Substitutions in a nanobody designed against a RelE/StbE family toxin

The starting design was a 118-residue nanobody (VHH), modelled with its CDR2 loop against a largely helical face of the target, a bacterial mRNA interferase toxin of the RelE/StbE family. All structures and outcomes described here are computed predictions, unverified by measurement.

Target sequence: MSRPVPVYHRNFEKQLAKLPQKQRDKAIDAIEEFVSNPLRPSLRVHALKGKWSGYISISAGGDLRLHFKPVNGNKILFVAVGTHAQLYR

Starting design: QVQLVESGGGLVQPGGSLRLSCAASGFNIEDAKMIWVRQAPGKGPEWIAYIYLGLSINRDDSTKGRFTISRDNAKNTLYLQMTSLKPEDTALYYCARRRPRSYDYDYRGPGTQVTVSS

A model of the two together, with the target as the first chain:
Amino acid sequence: MSRPVPVYHRNFEKQLAKLPQKQRDKAIDAIEEFVSNPLRPSLRVHALKGKWSGYISISAGGDLRLHFKPVNGNKILFVAVGTHAQLYR
Amino acid sequence: QVQLVESGGGLVQPGGSLRLSCAASGFNIEDAKMIWVRQAPGKGPEWIAYIYLGLSINRDDSTKGRFTISRDNAKNTLYLQMTSLKPEDTALYYCARRRPRSYDYDYRGPGTQVTVSS
């Protein structure tokens, strides 16, 4: 199984830096889990629609979500992180 | 064989700066979760910051904005840039490799002493 390679949009980095410490740790743990085993049910991996069409969501626990899209060369580009309310406004 | 060796510590006056290095061998730091930890006499270990999957995370509020973790993958070396040093920053500083999805680390270096005093 080809392992996806995470890369990060500047917006993702800015949003991550604003999270409380515990949520930052959870976000990185979720990325690690996805790279290792994307089928884990706790990640709640699903394709997004509407304004997020073309992106995929993963859960970092609670209502914390990460949005990414696949890009060339087995890379996955993380573009946003936040609570459901923050990401759906 | 995994080895981690820190350097760059020493005696510095308050307000000063130091850059600590952690040279790694036996594995690629690019693929690992790497942390800086400090331990002052009579206190437990304090996790300062870690770097993993291309992201840097500060764990300790008291050093946030003053200490910056980074790495150079070509040199297989982890860094801690320390600025605005205070006497309470006096401690043994060491780098460690953490097991994925764990608070435990499986290898650490012997550490480098940082002493901040007038």

Residues are numbered sequentially along each chain, not by an antibody scheme. The binder's Leu53 lay against target Pro6, Ile31 and Glu32, with a backbone hydrogen bond to Tyr8, while its Leu55 covered target Tyr8, Leu16 and Ile28. Binder Tyr50 and Ile57 also rested on target Ile28, and binder Tyr52 on target Glu32.

Charged residues bordered this hydrophobic patch. Target Asp25 formed a hydrogen bond with binder Tyr50 and a salt bridge with binder Arg59. Target Arg24 had a backbone hydrogen bond with binder Asn58 and sat near the like charge of binder Lys64. From CDR3, Arg101 paired with target Glu33, close to target Arg40. Each variant was built from, and compared with, the best design so far, called the working design.

Swapped into CDR2 together, Y52S and I57V greatly boosted predicted binding. Ser52 hydrogen-bonded to target Glu32, where tyrosine had only leaned, and binder Lys33 gained a salt bridge to the same glutamate. Val57 merely brushed target Arg24, Asp25 and Ile28. Giving the carboxylate polar partners may explain the gain, though neither substitution was tested alone. Both were carried forward.

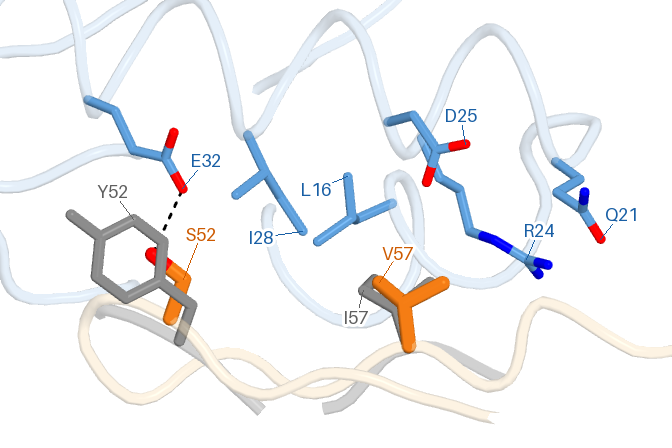
I57V and Y52S, with old side chains in gray, new ones in orange, and target residues including Arg24, Asp25, Ile28 and Glu32 in blue. These views use one predicted model apiece and draw its polar contacts as dashes; the text follows the consensus of the predictions, so the two can differ.

The next variant combined K33R in CDR1 with S56A in CDR2, and the computed verdict was stabilizing. Arg33 formed salt bridges with target Asp29 and Glu32, as lysine had, and position 56 had no steady contact before or after. Arginine's broad guanidinium group may suit these acids better, but the unchanged contacts did not reveal which substitution helped. Both joined the working design.

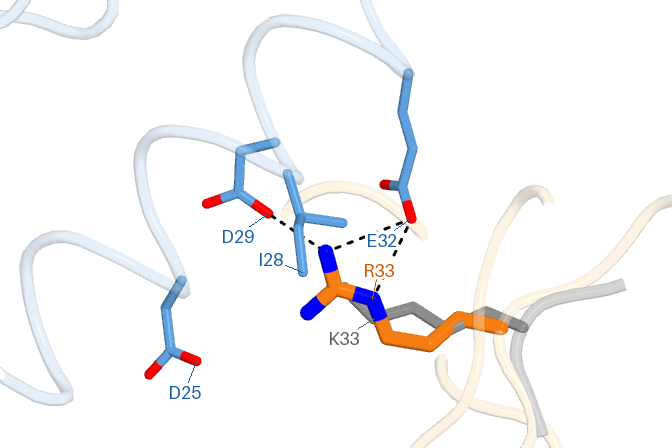
K33R beside target Asp25, Ile28, Asp29 and Glu32.

When R101Y was introduced into CDR3, predicted binding weakened sharply. Tyrosine still lay against target Glu33, but the salt bridge was gone and the binder shifted position. Touching this glutamate was apparently no replacement for pairing with its charge, and Arg101 stayed.

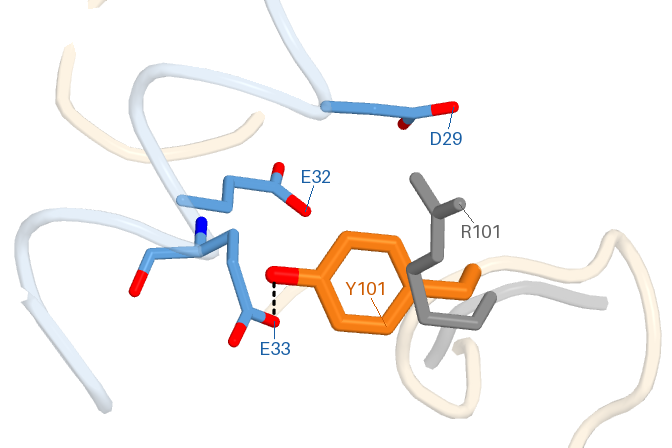
R101Y with target Asp29, Glu32 and Glu33.

For A32Y in CDR1, the prediction was essentially no change in affinity. Neither alanine nor the much larger tyrosine held a contact with the target, and the substitution was not kept.

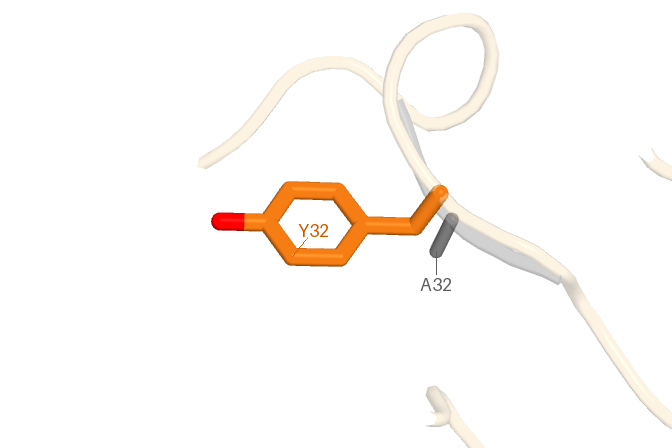
A32Y, with no target residue close enough to be drawn.

In the N28T variant, modelled binding persisted at about the same strength. This CDR1 position also lacked a lasting contact with either side chain, and the working design retained Asn28.

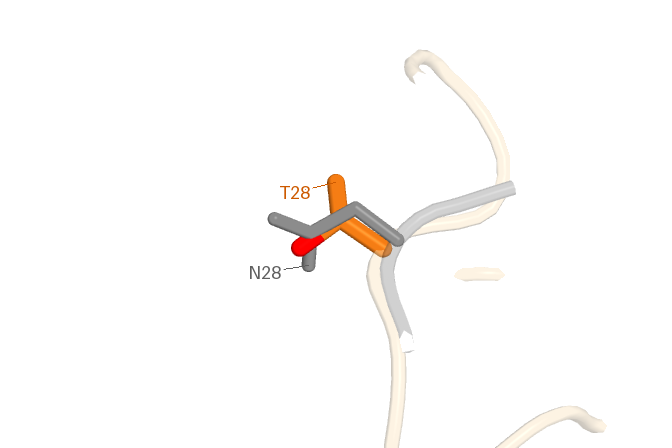
N28T, with no target residue within drawing range.

Owing to Y50D and R101S together, the modelled complex weakened greatly. Asp50 lost the tyrosine's hydrogen bond to target Asp25 and its packing against Asp25 and Ile28. Ser101 gave up the salt bridge to target Glu33 and only grazed Asp29. Either loss could have mattered, as could adding an acid near an acidic surface. The pair was dropped.

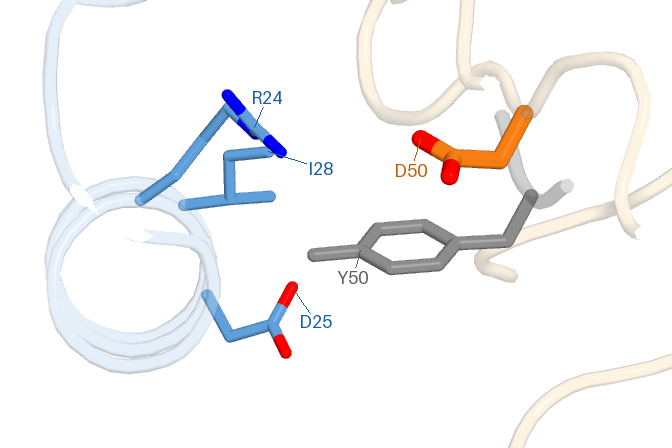
Y50D with target Arg24, Asp25 and Ile28.

Placed in the working design, R33Y and V57I severely impaired predicted binding. Tyr33 rested on target Glu32 without arginine's salt bridges to Asp29 and Glu32. Ile57, like valine, made only glancing contacts, and binder Lys64 came near the like charge of target Arg24. The lost salt bridges seemed the likelier cause, and neither substitution was kept.

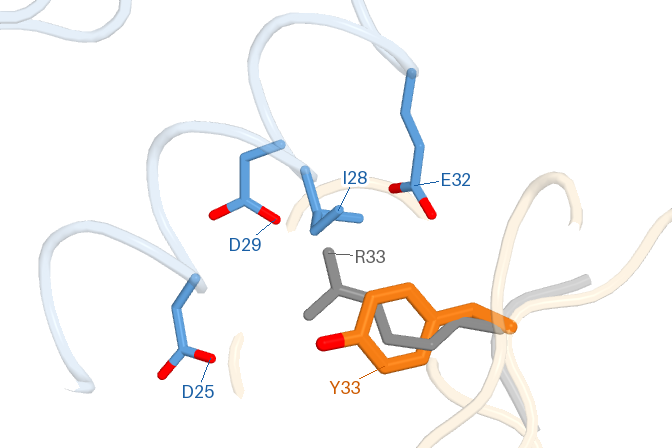
R33Y with target Asp25, Ile28, Asp29 and Glu32.

S52N, in CDR2, was computed to stabilize binding. Asparagine preserved serine's hydrogen bond to target Glu32 and also reached Ile28. Elsewhere, binder Arg101 settled against target Asp29, while Arg33 lost its bridge to that aspartate and Tyr50 left target Ile28. A slightly longer polar side chain apparently added enough packing to outweigh these losses. Asn52 entered the working design.

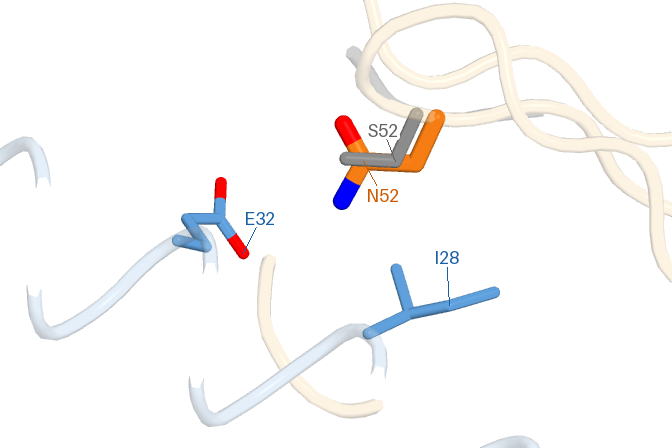
S52N beside target Ile28 and Glu32.

Once L53F and N58D were introduced into CDR2, expected binding fell steeply. Leu53 had fitted against target Ile31 and Glu32, and the two positions had made backbone hydrogen bonds to target Tyr8 and Arg24, respectively. The variant could not be placed reliably on the target, so crowding by the phenyl ring was only a conjecture. It was set aside.

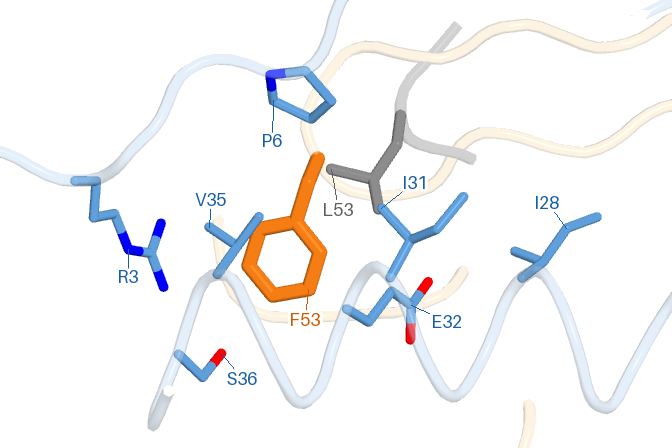
L53F among target residues including Pro6, Ile31, Glu32 and Val35.

The predicted outcome of N52V with R101N was a loss of affinity. Val52 touched target Glu32 without the hydrogen bond and no longer lay against Ile28, while Asn101 had no salt bridge to target Glu33. Binder Trp47, Asp60 and Tyr103 lost their respective contacts with target Gln21, Arg24 and Asp25. Gains elsewhere, including a restored bridge from binder Arg33 to target Asp29, apparently fell short. The working design stood.

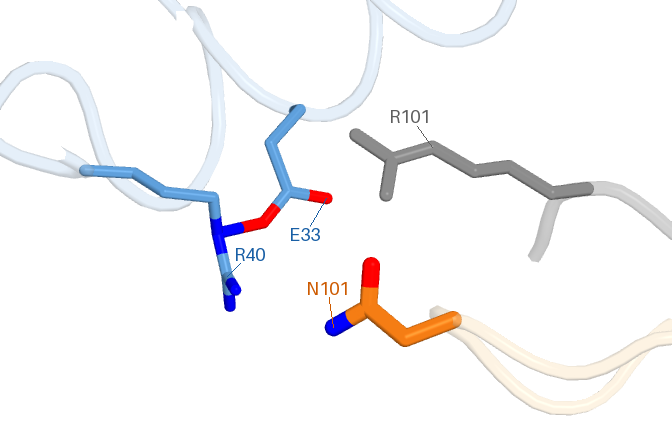
R101N near target Glu33 and Arg40, with the old binder laid onto the new pose.

For the L55V variant, predicted binding strength shrank drastically. In CDR2, Leu55 had nestled among target Tyr8, Phe12, Leu16 and Ile28. No dependable binding arrangement emerged with valine, which is also hydrophobic but was probably too short to fill this patch. Leucine was retained.

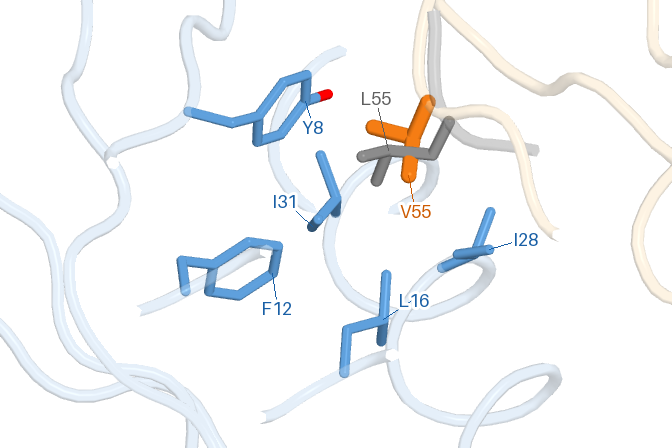
L55V with target Tyr8, Phe12, Leu16, Ile28 and Ile31.

With R33K and N52Y, both returns to starting residues, the modelled complex became far weaker. Arg33 and Asn52 had both held target Glu32, by a salt bridge and a hydrogen bond. Disturbing that partnership may have been costly, but the variant's placement was too uncertain to show new contacts. It was discarded.

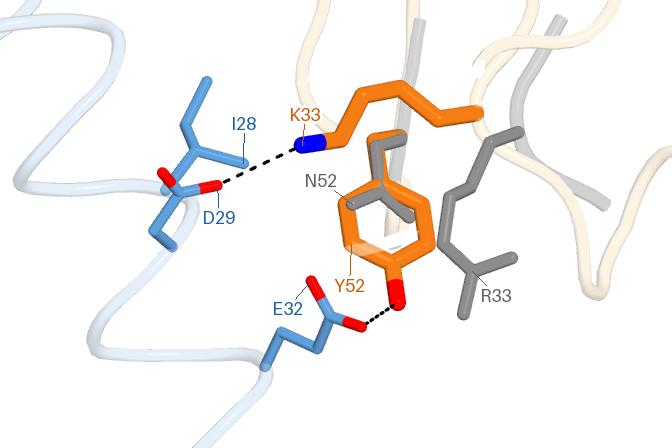
N52Y and R33K with target Ile28, Asp29 and Glu32.

Swapped into CDR2, V57E badly impaired predicted binding and was not adopted. Valine had only skimmed target Gln21, Arg24, Asp25 and Ile28, yet glutamate left the binder without a trustworthy fit. A negative charge may have been unwelcome beside the target's acidic Asp25 and nonpolar Ile28.

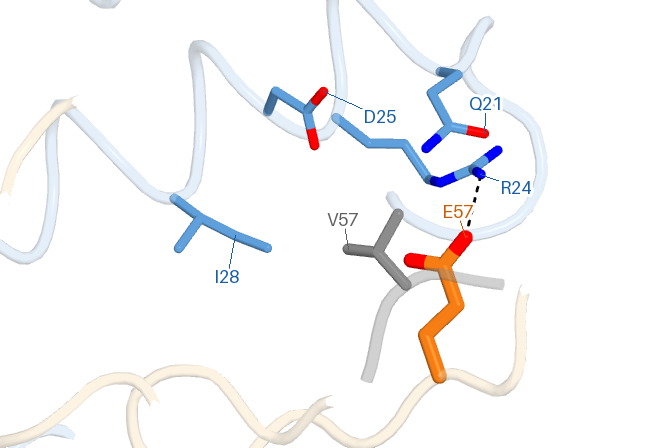
V57E with target Gln21, Arg24, Asp25 and Ile28.

R33Y, this time alone, was computed to be strongly destabilizing. Tyrosine scarcely reached target Glu32, arginine's salt-bridge partner, and amid other rearrangements binder Leu55 lost target Phe12. The substitution was thus harmful even without V57I, which suggested a need for positive charge here. Arg33 remained.

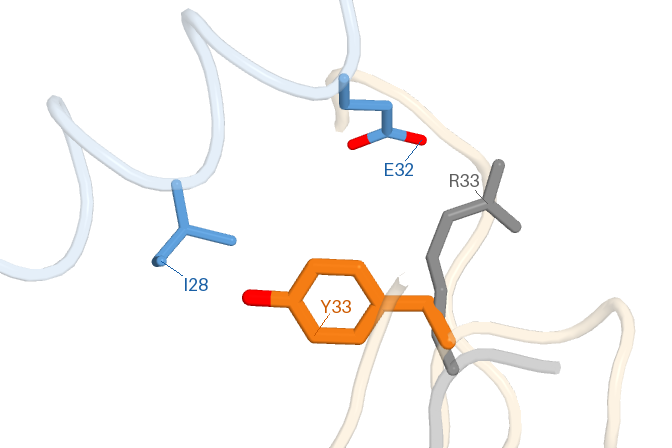
R33Y beside target Ile28 and Glu32.

When N52Q and Y103F were introduced, predicted binding weakened greatly. Gln52 kept asparagine's contacts with target Ile28 and Glu32, whereas Phe103 in CDR3, lacking a hydroxyl, lost the hydrogen bond to target Asp25. Binder Asp60 also lost its salt bridge to target Arg24, although binder Arg59 gained one to Asp25. The missing hydroxyl was a plausible cause, but the longer glutamine could not be excluded. Neither was kept.

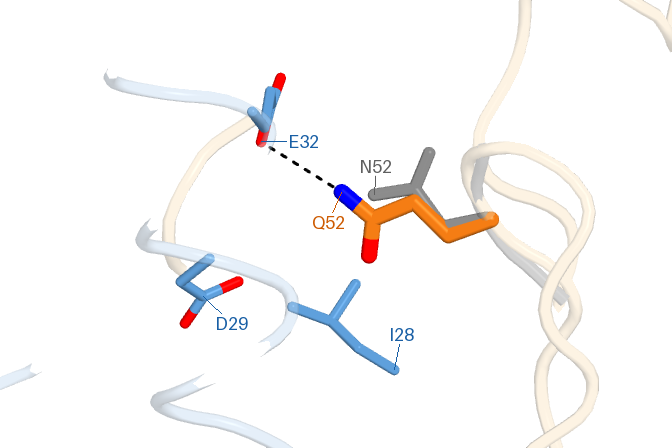
N52Q with target Ile28, Asp29 and Glu32.

For V57E with R101F, the prediction was a large loss of affinity. No credible complex was available to inspect, but the pair repeated a substitution that was harmful alone and removed the charge that had paired with target Glu33. The working design was unchanged.

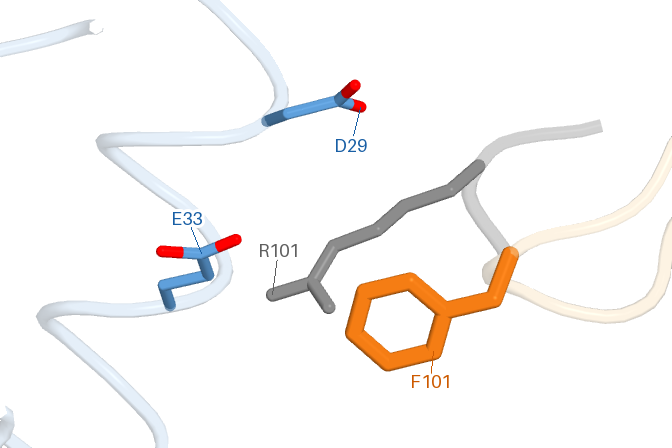
R101F near target Asp29 and Glu33, with the variant laid onto the earlier design's pose.

In the R101W variant, computed binding strength dropped sharply. Tryptophan lay against target Glu32 and Ser36, abandoning arginine's contacts with Asp29 and Glu33, and binder Tyr103 lost its hydrogen bond to target Asp25. As with the other replacements here, relief from the like charge of target Arg40 seemed not to repay the lost salt bridge. Arginine was kept.

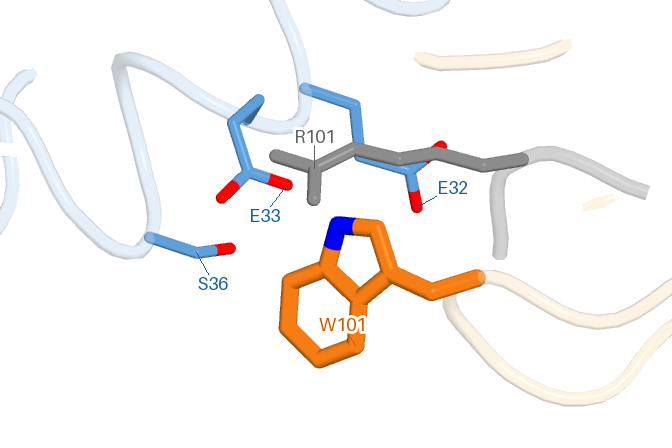
R101W near target Glu32, Glu33 and Ser36, with the old binder laid onto the new pose.

The best design overall was the one produced by S52N, differing from the start by K33R, Y52N, S56A and I57V. It was predicted to bind far better than the starting design, and its interface was modelled with confidence.

Final design: QVQLVESGGGLVQPGGSLRLSCAASGFNIEDARMIWVRQAPGKGPEWIAYINLGLAVNRDDSTKGRFTISRDNAKNTLYLQMTSLKPEDTALYYCARRRPRSYDYDYRGPGTQVTVSS

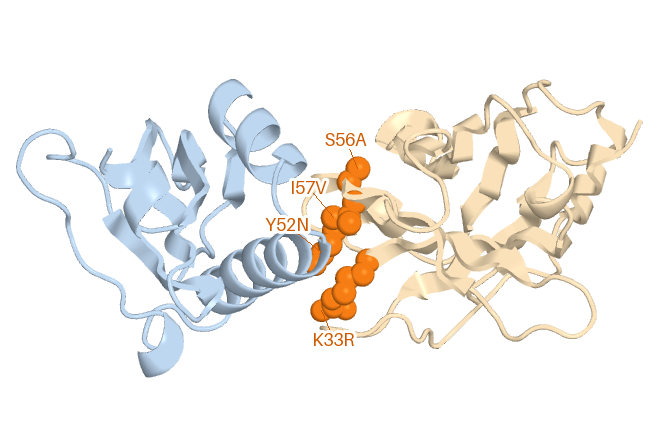
The whole final complex, with the target in pale blue, the binder in pale orange, and side chains that differ from the start as orange spheres.

Against this target, the predictions favored a hydrophobic CDR2 center surrounded by partners for the charged residues. Binder Leu55 covered target Tyr8, Phe12, Leu16 and Ile28, with Leu53 alongside on target Ile31. Arginines at binder positions 33 and 101 suited target Glu32 and Glu33, and position 52 did best with a compact hydrogen-bonding side chain, asparagine. The favored design also had Tyr50 and Tyr103 bonded to target Asp25, Asn58 and Asp60 engaging target Arg24, and Trp47 against target Gln21, though their individual worth was not isolated.

The predictions argued against aromatic or other uncharged replacements for the two arginines, a shorter side chain at binder position 55, and an acid at 57. The substitutions tried at binder positions 28 and 32, which made no steady contact, offered nothing.